Target, a gammaproteobacterial acylphosphatase: MRALRFAVFGRVQGVGFRAFTRRVALRHSLVGWARNCSDGSVDILLVGDRETIEKARADILRGPALSRVERSAALPTPTALPTSDFEVG

Starting antibody Fv: VH: EVQLVQSGPEVKKPGASIKVSCRASGYSFRLYSITWVRQAPGQGLEWMGWILPLLGTTNSAQKFQGRVTMTTDTSTSTAYMEVRSLRSDDTAVYYCAREDEYDDEGDLKAYWGQGTLVTVSS VL: DIVMTQSPLSLPVTLGQPASISCRSSRGLLYGSGYTFLNWFQQRPGQSPRRLIHNVSNRASGVPDRFSGSGSRTDFTLKISRVEAEDVGVYYCMQDYEFRSTFGQGTKVEIK

A model of the two together, with the target as the first chain:
């Protein structure tokens, strides 16, 4: 797998979750995004090596101290994948 | 590749409990949720709940809250679903299913266990 | 919980003819940037259920082109363009938005 996209639901906005996700992604040399959605969820895309994506996902699901991930759900990856940077939006 | 193998059929009396197992292989067990669904004879599919092994977090359908416990054992890559205080209307085939995943070609893959028939009768 | 309502509940169809199943949700299933948490499942006699469609219209791997999904927000449709003998079974719409999932009542497709 070269890309993984998923939504996280729970207490995941307003708690530093996107910034944390970016730090985790950059530590693992992953590109992609972490985007807040109007329903309170965060839409996350990780692009890189499969083993590295799984390590990052484990850290992301645990989240920063003030967060609580209650559910994740798979989302379809985009046809055009980002090649650089990790966007926070 | 990804396989979910469930425990065999069981016959129980009303008031007893049942614990159905779902042994997973072929993927990083702790990173993907396991969903439980049941189907009574001649009836439709009924979502029971899910568990994310990494965090131990669960959610279950309102009608099952208080009677159903979902757990995992990451050392054996096995999910468990227990129904307590069984009634005859709990007779059903119980399925486990893993969270869907996109493969390297962008196709959605779905993974279900074979089902476990639980019969509750006197 | 989000209620999913299917119509019809029984659908006898002539082999080779089209079939159409409707599903309505009690609230919108659209997520953020255009993903909709609406799925269709098929259960053949004596078999485990399988996902046919996700995100309203996206076929799962190995699902034939004769299956198509459409709809938006709360009103959804599954179509089989030319029913084959192997399509006999029960079809369920299902939502998996947010924290809890629910299935429709099921539509039994059979050859008349």
């Amino acid at each position: 797998m070269r890309a993984l996209r998923f939504a996280v639901f729970g207490r995941v906005q307003g708690v530093g979750f996107r910034a944390f996700t970016r730090r985790v992604a950059l530590r693992h040399s992953l590109v992609g995004w972490a985007r807040n959605c109007s329903d309170g969820s965060v839409d996350i895309l990780l692009v890189g090596d499969r083993e590295t994506i799984e390590k990052a996902r484990a850290d992301i699901l645990r989240g920063p101290a003030l967060s609580r991930v209650e559910r994740s759900a798979a989302l379809p990856t985009p046809t055009a994948l980002p090649t650089s940077d990790f966007e926070v939006g | 590749e990804v396989q979910l193998v469930q425990s065999g059929p069981e016959v129980k009396k009303p008031g007893a409990s049942i614990k159905v197992s779902c042994r997973a292989s072929g993927y990083s067990f702790r990173l993907y949720s396991i969903t439980w669904v049941r189907q009574a004879p001649g009836q439709g599919l009924e979502w029971m709940g899910w568990i994310l092994p990494l965090l131990g977090t669960t959610n279950s359908a309102q009608k099952f809250q208080g009677r159903v416990t979902m757990t995992t054992d990451t050392s054996t890559s096995t999910a468990y679903m227990e129904v307590r205080s069984l009634r005859s209307d709990d007779t059903a085939v119980y399925y486990c299913a893993r969270e869907d995943e996109y493969d390297d070609e962008g196709d959605l893959k779905a993974y279900w266990g074979q089902g476990t028939l639980v019969t509750v009768s006197s | 919980d989000i209620v999913m309502t299917q119509s019809p509940l029984s659908l006898p169809v002539t082999l080779g003819q089209p079939a159409s199943i409707s599903c309505r949700s009690s609230r919108g299933l659209l997520y953020g940037s255009g993903y909709t948490f609406l799925n269709w499942f098929q259960q053949r006699p004596g078999q485990s259920p399988r996902r046919l469609i996700h995100n309203v219209s996206n076929r799962a791997s190995g699902v034939p082109d004769r299956f198509s999904g459409s709809g938006s927000r709360t009103d959804f449709t599954l179509k089989i363009s030319r029913v084959e003998a192997e399509d006999v079974g029960v079809y369920y719409c299902m939502q998996d938005y947010e924290f809890r999932s629910t299935f429709g009542q099921g539509t039994k497709v059979e050859i008349k």

The site spans a target helix (E54, R57, A58, L61, R62), neighbouring strands bearing F9 and R71, and loop residues D39, L75 and P76. Binder residues are marked VH or VL, unmarked residues belong to the target, and numbering is sequential along each chain. Structures and outcomes alike are computed, so a prediction, not an assay, decides each comparison. Each mutant is compared with its parent, the best design so far.

## VL Y31→I

In this binder, VL Y31→I reduces predicted binding. The CDR-L1 tyrosine lies against A7, C37, D39, S41 and L75 and hydrogen-bonds to S41. Isoleucine, lacking both ring and hydroxyl, keeps only D39 and L75, and VL Y97 also loses its hold on F9 and D39.

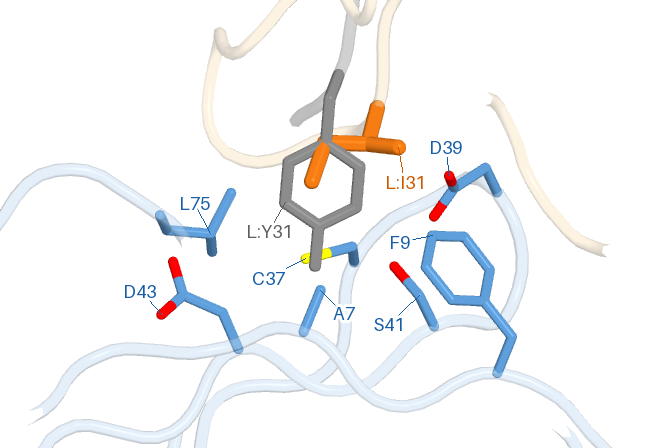
VL Y31→I, old side chain gray and new orange, with target residues including D39, S41 and L75 in blue. These views use one predicted model apiece and draw its polar contacts as dashes; only those that persist from model to model count as bonds in the text.

## VH L31→I / VH E99→R / VL F99→I

With these mutations, the modelled complex weakens sharply. In the parent, VH L31 rests on the helix, VH E99 pairs with R57, and VL F99 covers F9, G10 and E70. The mutant cannot be placed reliably, so repulsion between the new arginine and R57 is only a possible cause.

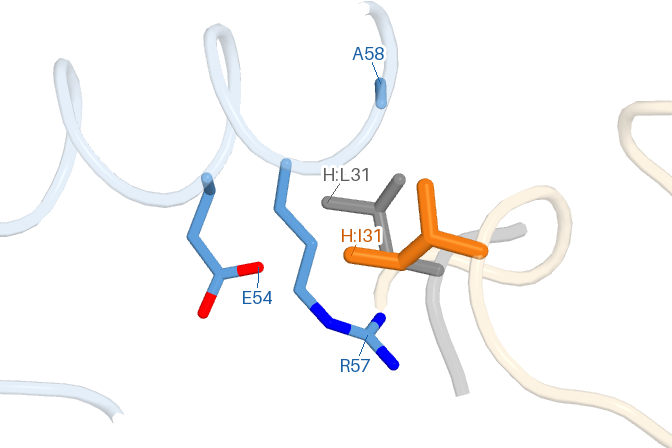
VH L31→I beside target E54, R57 and A58.

## VL Y31→D / VL S33→L / VL E98→D

The binder bearing this trio falls far below the parent in predicted binding. It gives up the VL Y31 ring, shortens VL E98 beside F9, and adds bulk at VL S33, which has no stable partner. No dependable binding arrangement emerges to show which matters most.

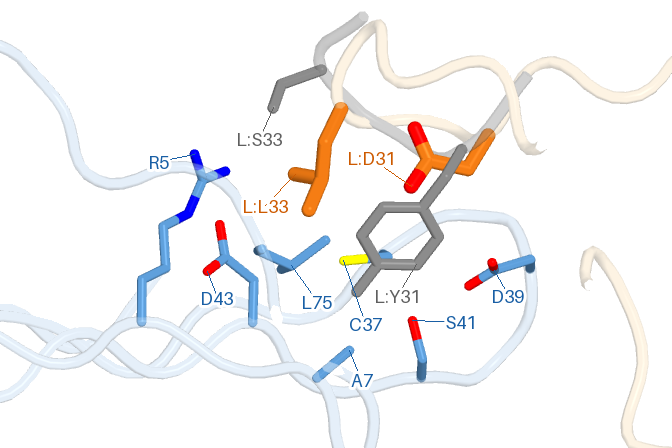
VL Y31→D / VL S33→L with target R5, D39, S41 and D43.

## VH L31→I / VL E98→D

For this mutant, the predicted interface is weaker. In CDR-H1, isoleucine preserves leucine's helix contacts. In CDR-L3, aspartate no longer reaches F9, and neighbouring VL Y97 lets go of F9 and D39. This points toward the VL mutation, though neither is tested alone.

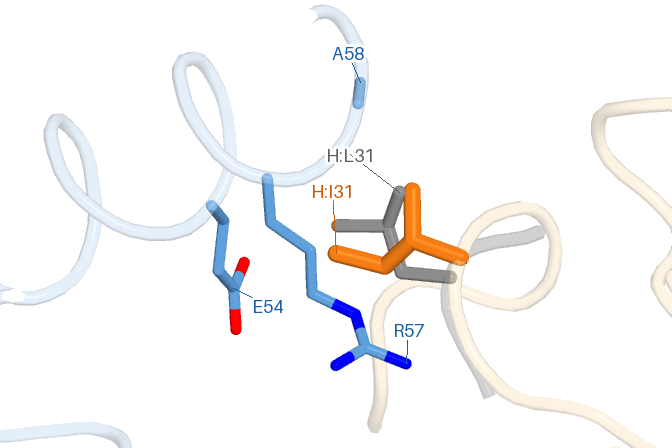
VH L31→I with target E54, R57 and A58.

## VH L54→T

By the model's reckoning, VH L54→T gives a weaker binder than the parent. The CDR-H2 leucine nestles against A58, L61 and R62, whereas threonine only grazes A58 and R62. This helix face seems to need a larger nonpolar partner, and new hydrogen bonds from VH Y32 do not compensate.

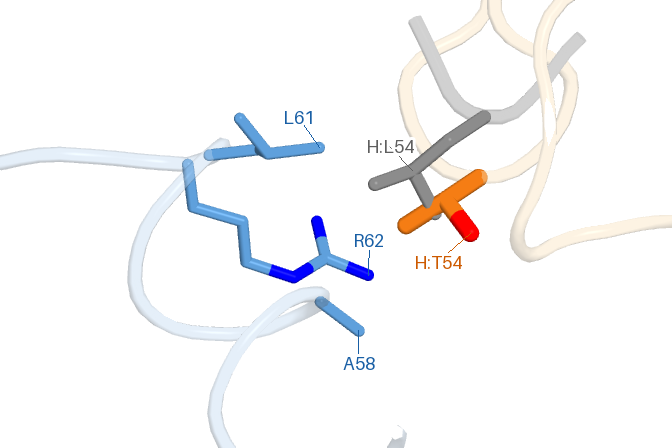
VH L54→T facing target A58, L61 and R62.

## VL E98→G

In this binder, VL E98→G boosts predicted binding and is carried forward. Glutamate touches F9 but brings negative charge near D39. Glycine removes both features while keeping the backbone hydrogen bond to R71. VL F99 and VL S101 gain hydrogen bonds to R71 as VL D96 loses one. Less repulsion and a more adaptable loop are plausible reasons.

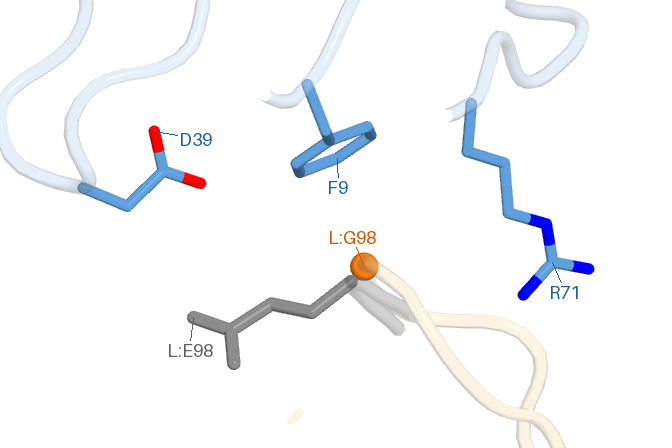
VL E98→G among target F9, D39 and R71.

## VH Y102→R / VL Y35→N

Owing to this pair, the modelled complex weakens greatly. The two tyrosines, from CDR-H3 and CDR-L1, both cover L75 and P76, and VH Y102 also reaches A74. Their polar replacements retain only P76, suggesting that this hydrophobic loop needs broad cover.

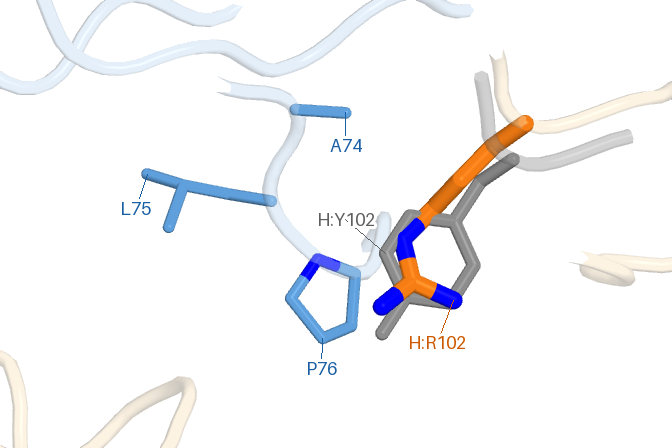
VH Y102→R against target A74, L75 and P76.

## VH Y32→L / VH T57→S / VL F99→L

The binder bearing these mutations outperforms the parent in the prediction and replaces it. Both VH positions only skim the target, before and after. VL L99 keeps F9 and E70 but loses G10 and a backbone bond to R71. Elsewhere, VH E101 and VH D104 gain salt bridges to R57 and R50, respectively. The benefit may be indirect, and no single mutation can be credited.

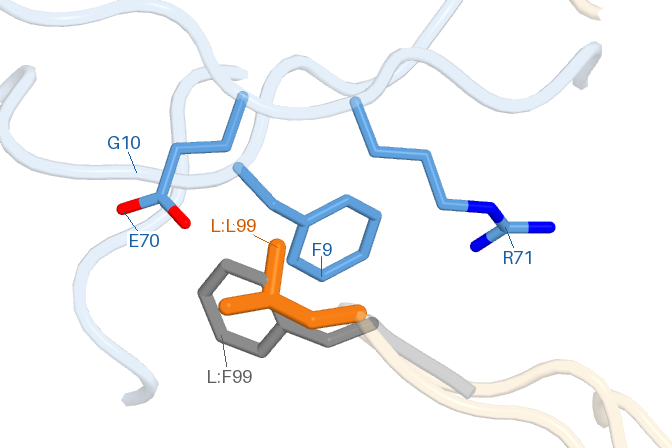
VL F99→L with target F9, G10, E70 and R71.

## VH S57→F / VL G98→Y / VL L99→W

For this mutant, the computed interface is much weaker. VH F57 meets R68 and V69, VL W99 regains G10, and VL Y98 keeps just its backbone bond. Meanwhile, VH L55 loses L61 and VL Y97 stops leaning on D39. Three bulky aromatics may disturb the surrounding fit, although the contacts hardly explain so large a drop.

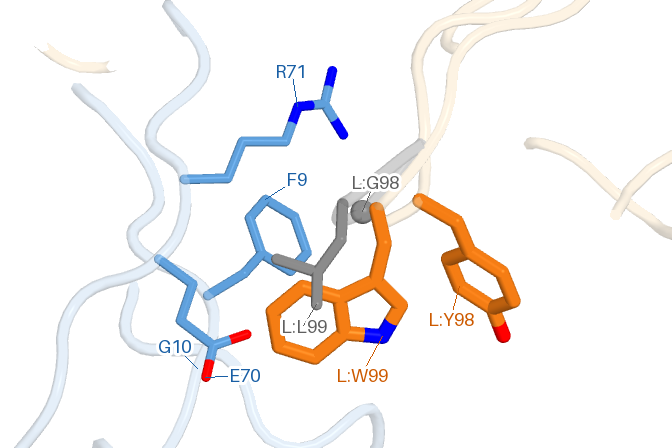
VL L99→W / VL G98→Y near target F9, G10, E70 and R71.

## VH L54→I / VH D100→A / VL G34→D

By the model's reckoning, this mutant binds about as well as the parent, which stays. Isoleucine retains leucine's helix contacts, and VH position 100 merely brushes A74 either way. VL D34 in CDR-L1 adds a salt bridge to R5, without net benefit.

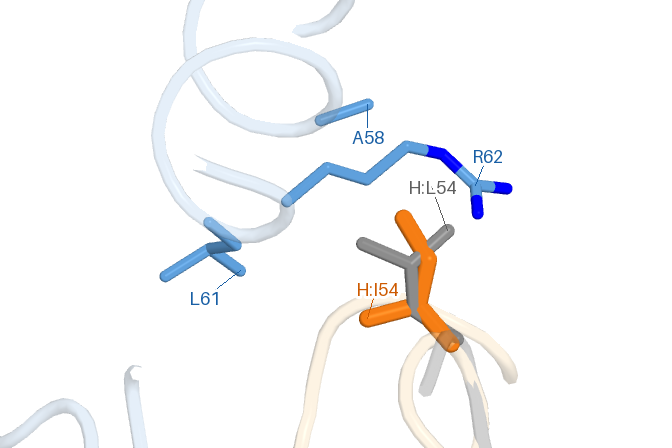
VH L54→I facing target A58, L61 and R62.

## VH R30→T / VL G34→D

In this binder, the pair leaves predicted binding essentially unaltered and is not kept. Threonine removes a positive charge near R62, and aspartate again pairs with R5. Both look favorable, but charges at an interface edge may contribute little when water screens them.

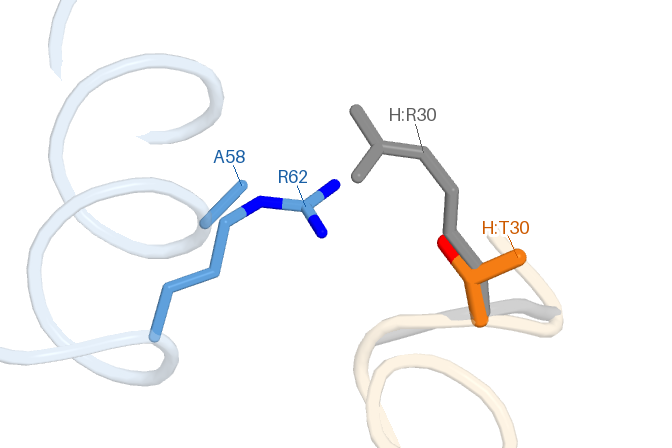
VH R30→T near target A58 and R62.

## VH L54→I / VH L55→V

Owing to these CDR-H2 mutations, the modelled complex strengthens, giving a new parent. VH I54 holds A58, L61 and R62, while the shorter VH V55 eases away from L61, R62 and V69. VH S57 now touches E70 and hydrogen-bonds to the V69 backbone, and VL D96 forms a salt bridge with R71. The pair may let neighbouring residues settle more favorably.

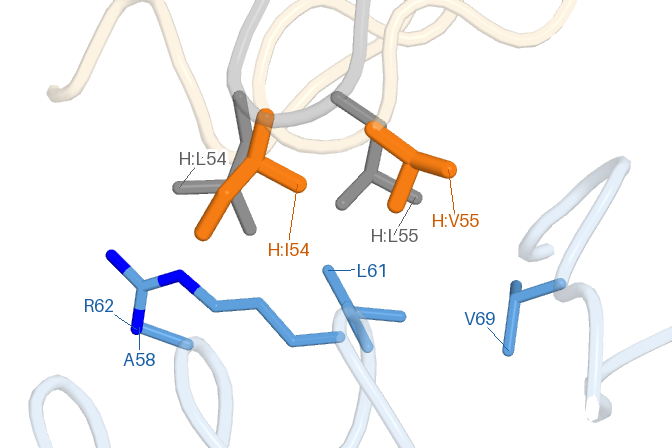
VH L54→I / VH L55→V with target A58, L61, R62 and V69.

## VH L31→A / VL Y35→L

The binder bearing this pair is predicted to underperform the parent by a wide margin. Alanine abandons leucine's contacts with E54 and A58, while VL L35 still covers L75 and P76. Hydrogen bonds from VH S28 to E54 and VL Y97 to D39 also disappear. Lost helix packing is a likely contributor, but the missing tyrosine may matter too.

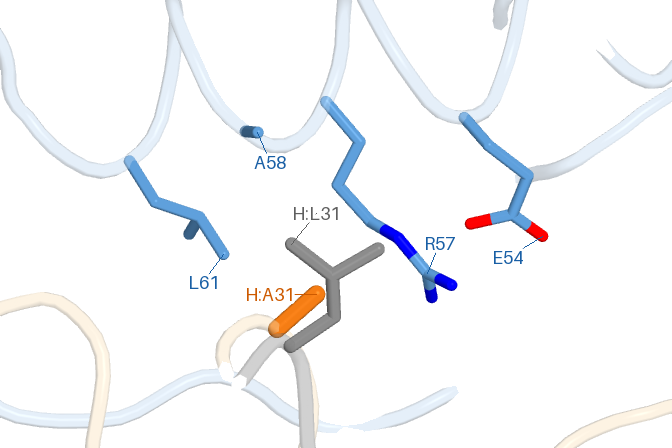
VH L31→A beside target E54, R57, A58 and L61.

## VH I54→L / VH S57→N / VL L99→F

For this mutant, the expected binding is worse. Restored VH L54 makes the same helix contacts, restored VL F99 adds G10, and VH N57 trades E70 for R68 while keeping its bond to V69. VL D96 loses both its salt bridge and its backbone bond to R71, which may outweigh the added packing.

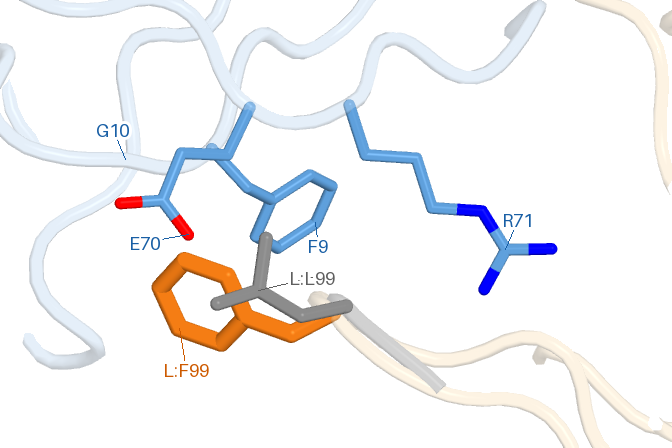
VL L99→F among target F9, G10, E70 and R71.

## VH R30→G / VL Y31→S

By the model's reckoning, this mutant is about as good a binder as the parent, which is retained. Glycine removes the charge near R62, and serine surrenders nearly all the tyrosine's contacts. However, VL G32 and VL S33 gain backbone hydrogen bonds to D39 and R5, respectively. A small residue may allow CDR-L1 to compensate in a way isoleucine does not, though the VH mutation could also contribute.

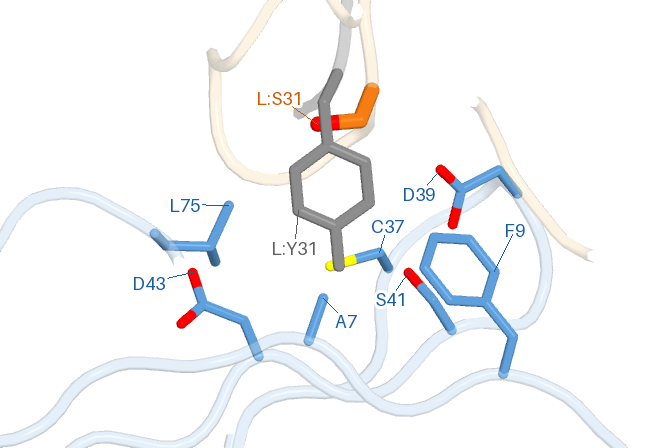
VL Y31→S with target A7, F9, D39, S41 and L75.

## The resulting design

The best design carries VH Y32→L / VH L54→I / VH L55→V / VH T57→S / VL E98→G / VL F99→L. It is predicted to bind far better than the start, with a confidently modelled interface.

Final sequence: VH: EVQLVQSGPEVKKPGASIKVSCRASGYSFRLLSITWVRQAPGQGLEWMGWILPIVGSTNSAQKFQGRVTMTTDTSTSTAYMEVRSLRSDDTAVYYCAREDEYDDEGDLKAYWGQGTLVTVSS VL: DIVMTQSPLSLPVTLGQPASISCRSSRGLLYGSGYTFLNWFQQRPGQSPRRLIHNVSNRASGVPDRFSGSGSRTDFTLKISRVEAEDVGVYYCMQDYGLRSTFGQGTKVEIK

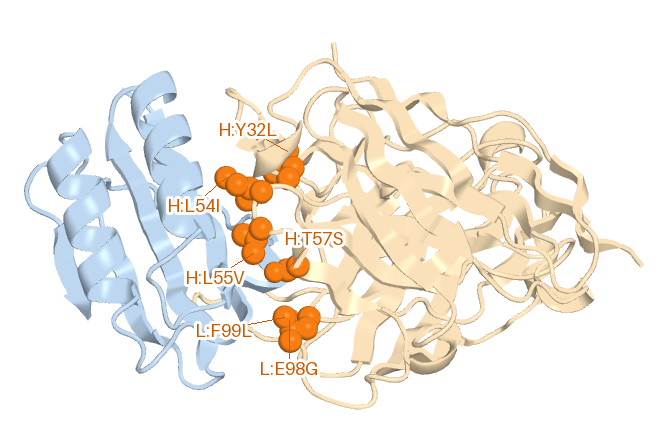
The final complex, target pale blue and binder pale orange, with mutated side chains as orange spheres.

The predictions favor substantial aliphatic side chains at VH 31 and VH 54 against the helix, and tyrosines at VH 102 and VL 35 over L75 and P76. Acidic residues suit the target's arginines: VH E99 and VL D96 meet R71, VH E101 meets R57, and VH D104 meets R2 and R50. Glycine is favored at VL 98, as are, in combination with other mutations, modest side chains at VH 55, VH 57 and VL 99. At VL 31, tyrosine beats isoleucine, although serine is tolerated in one pairing.

The predictions discourage stripping nonpolar cover from the helix or the L75 loop, keeping an acid at VL 98, and filling VH 57, VL 98 and VL 99 with aromatics together. Adjusting charges beside R5 or R62 brings no evident gain.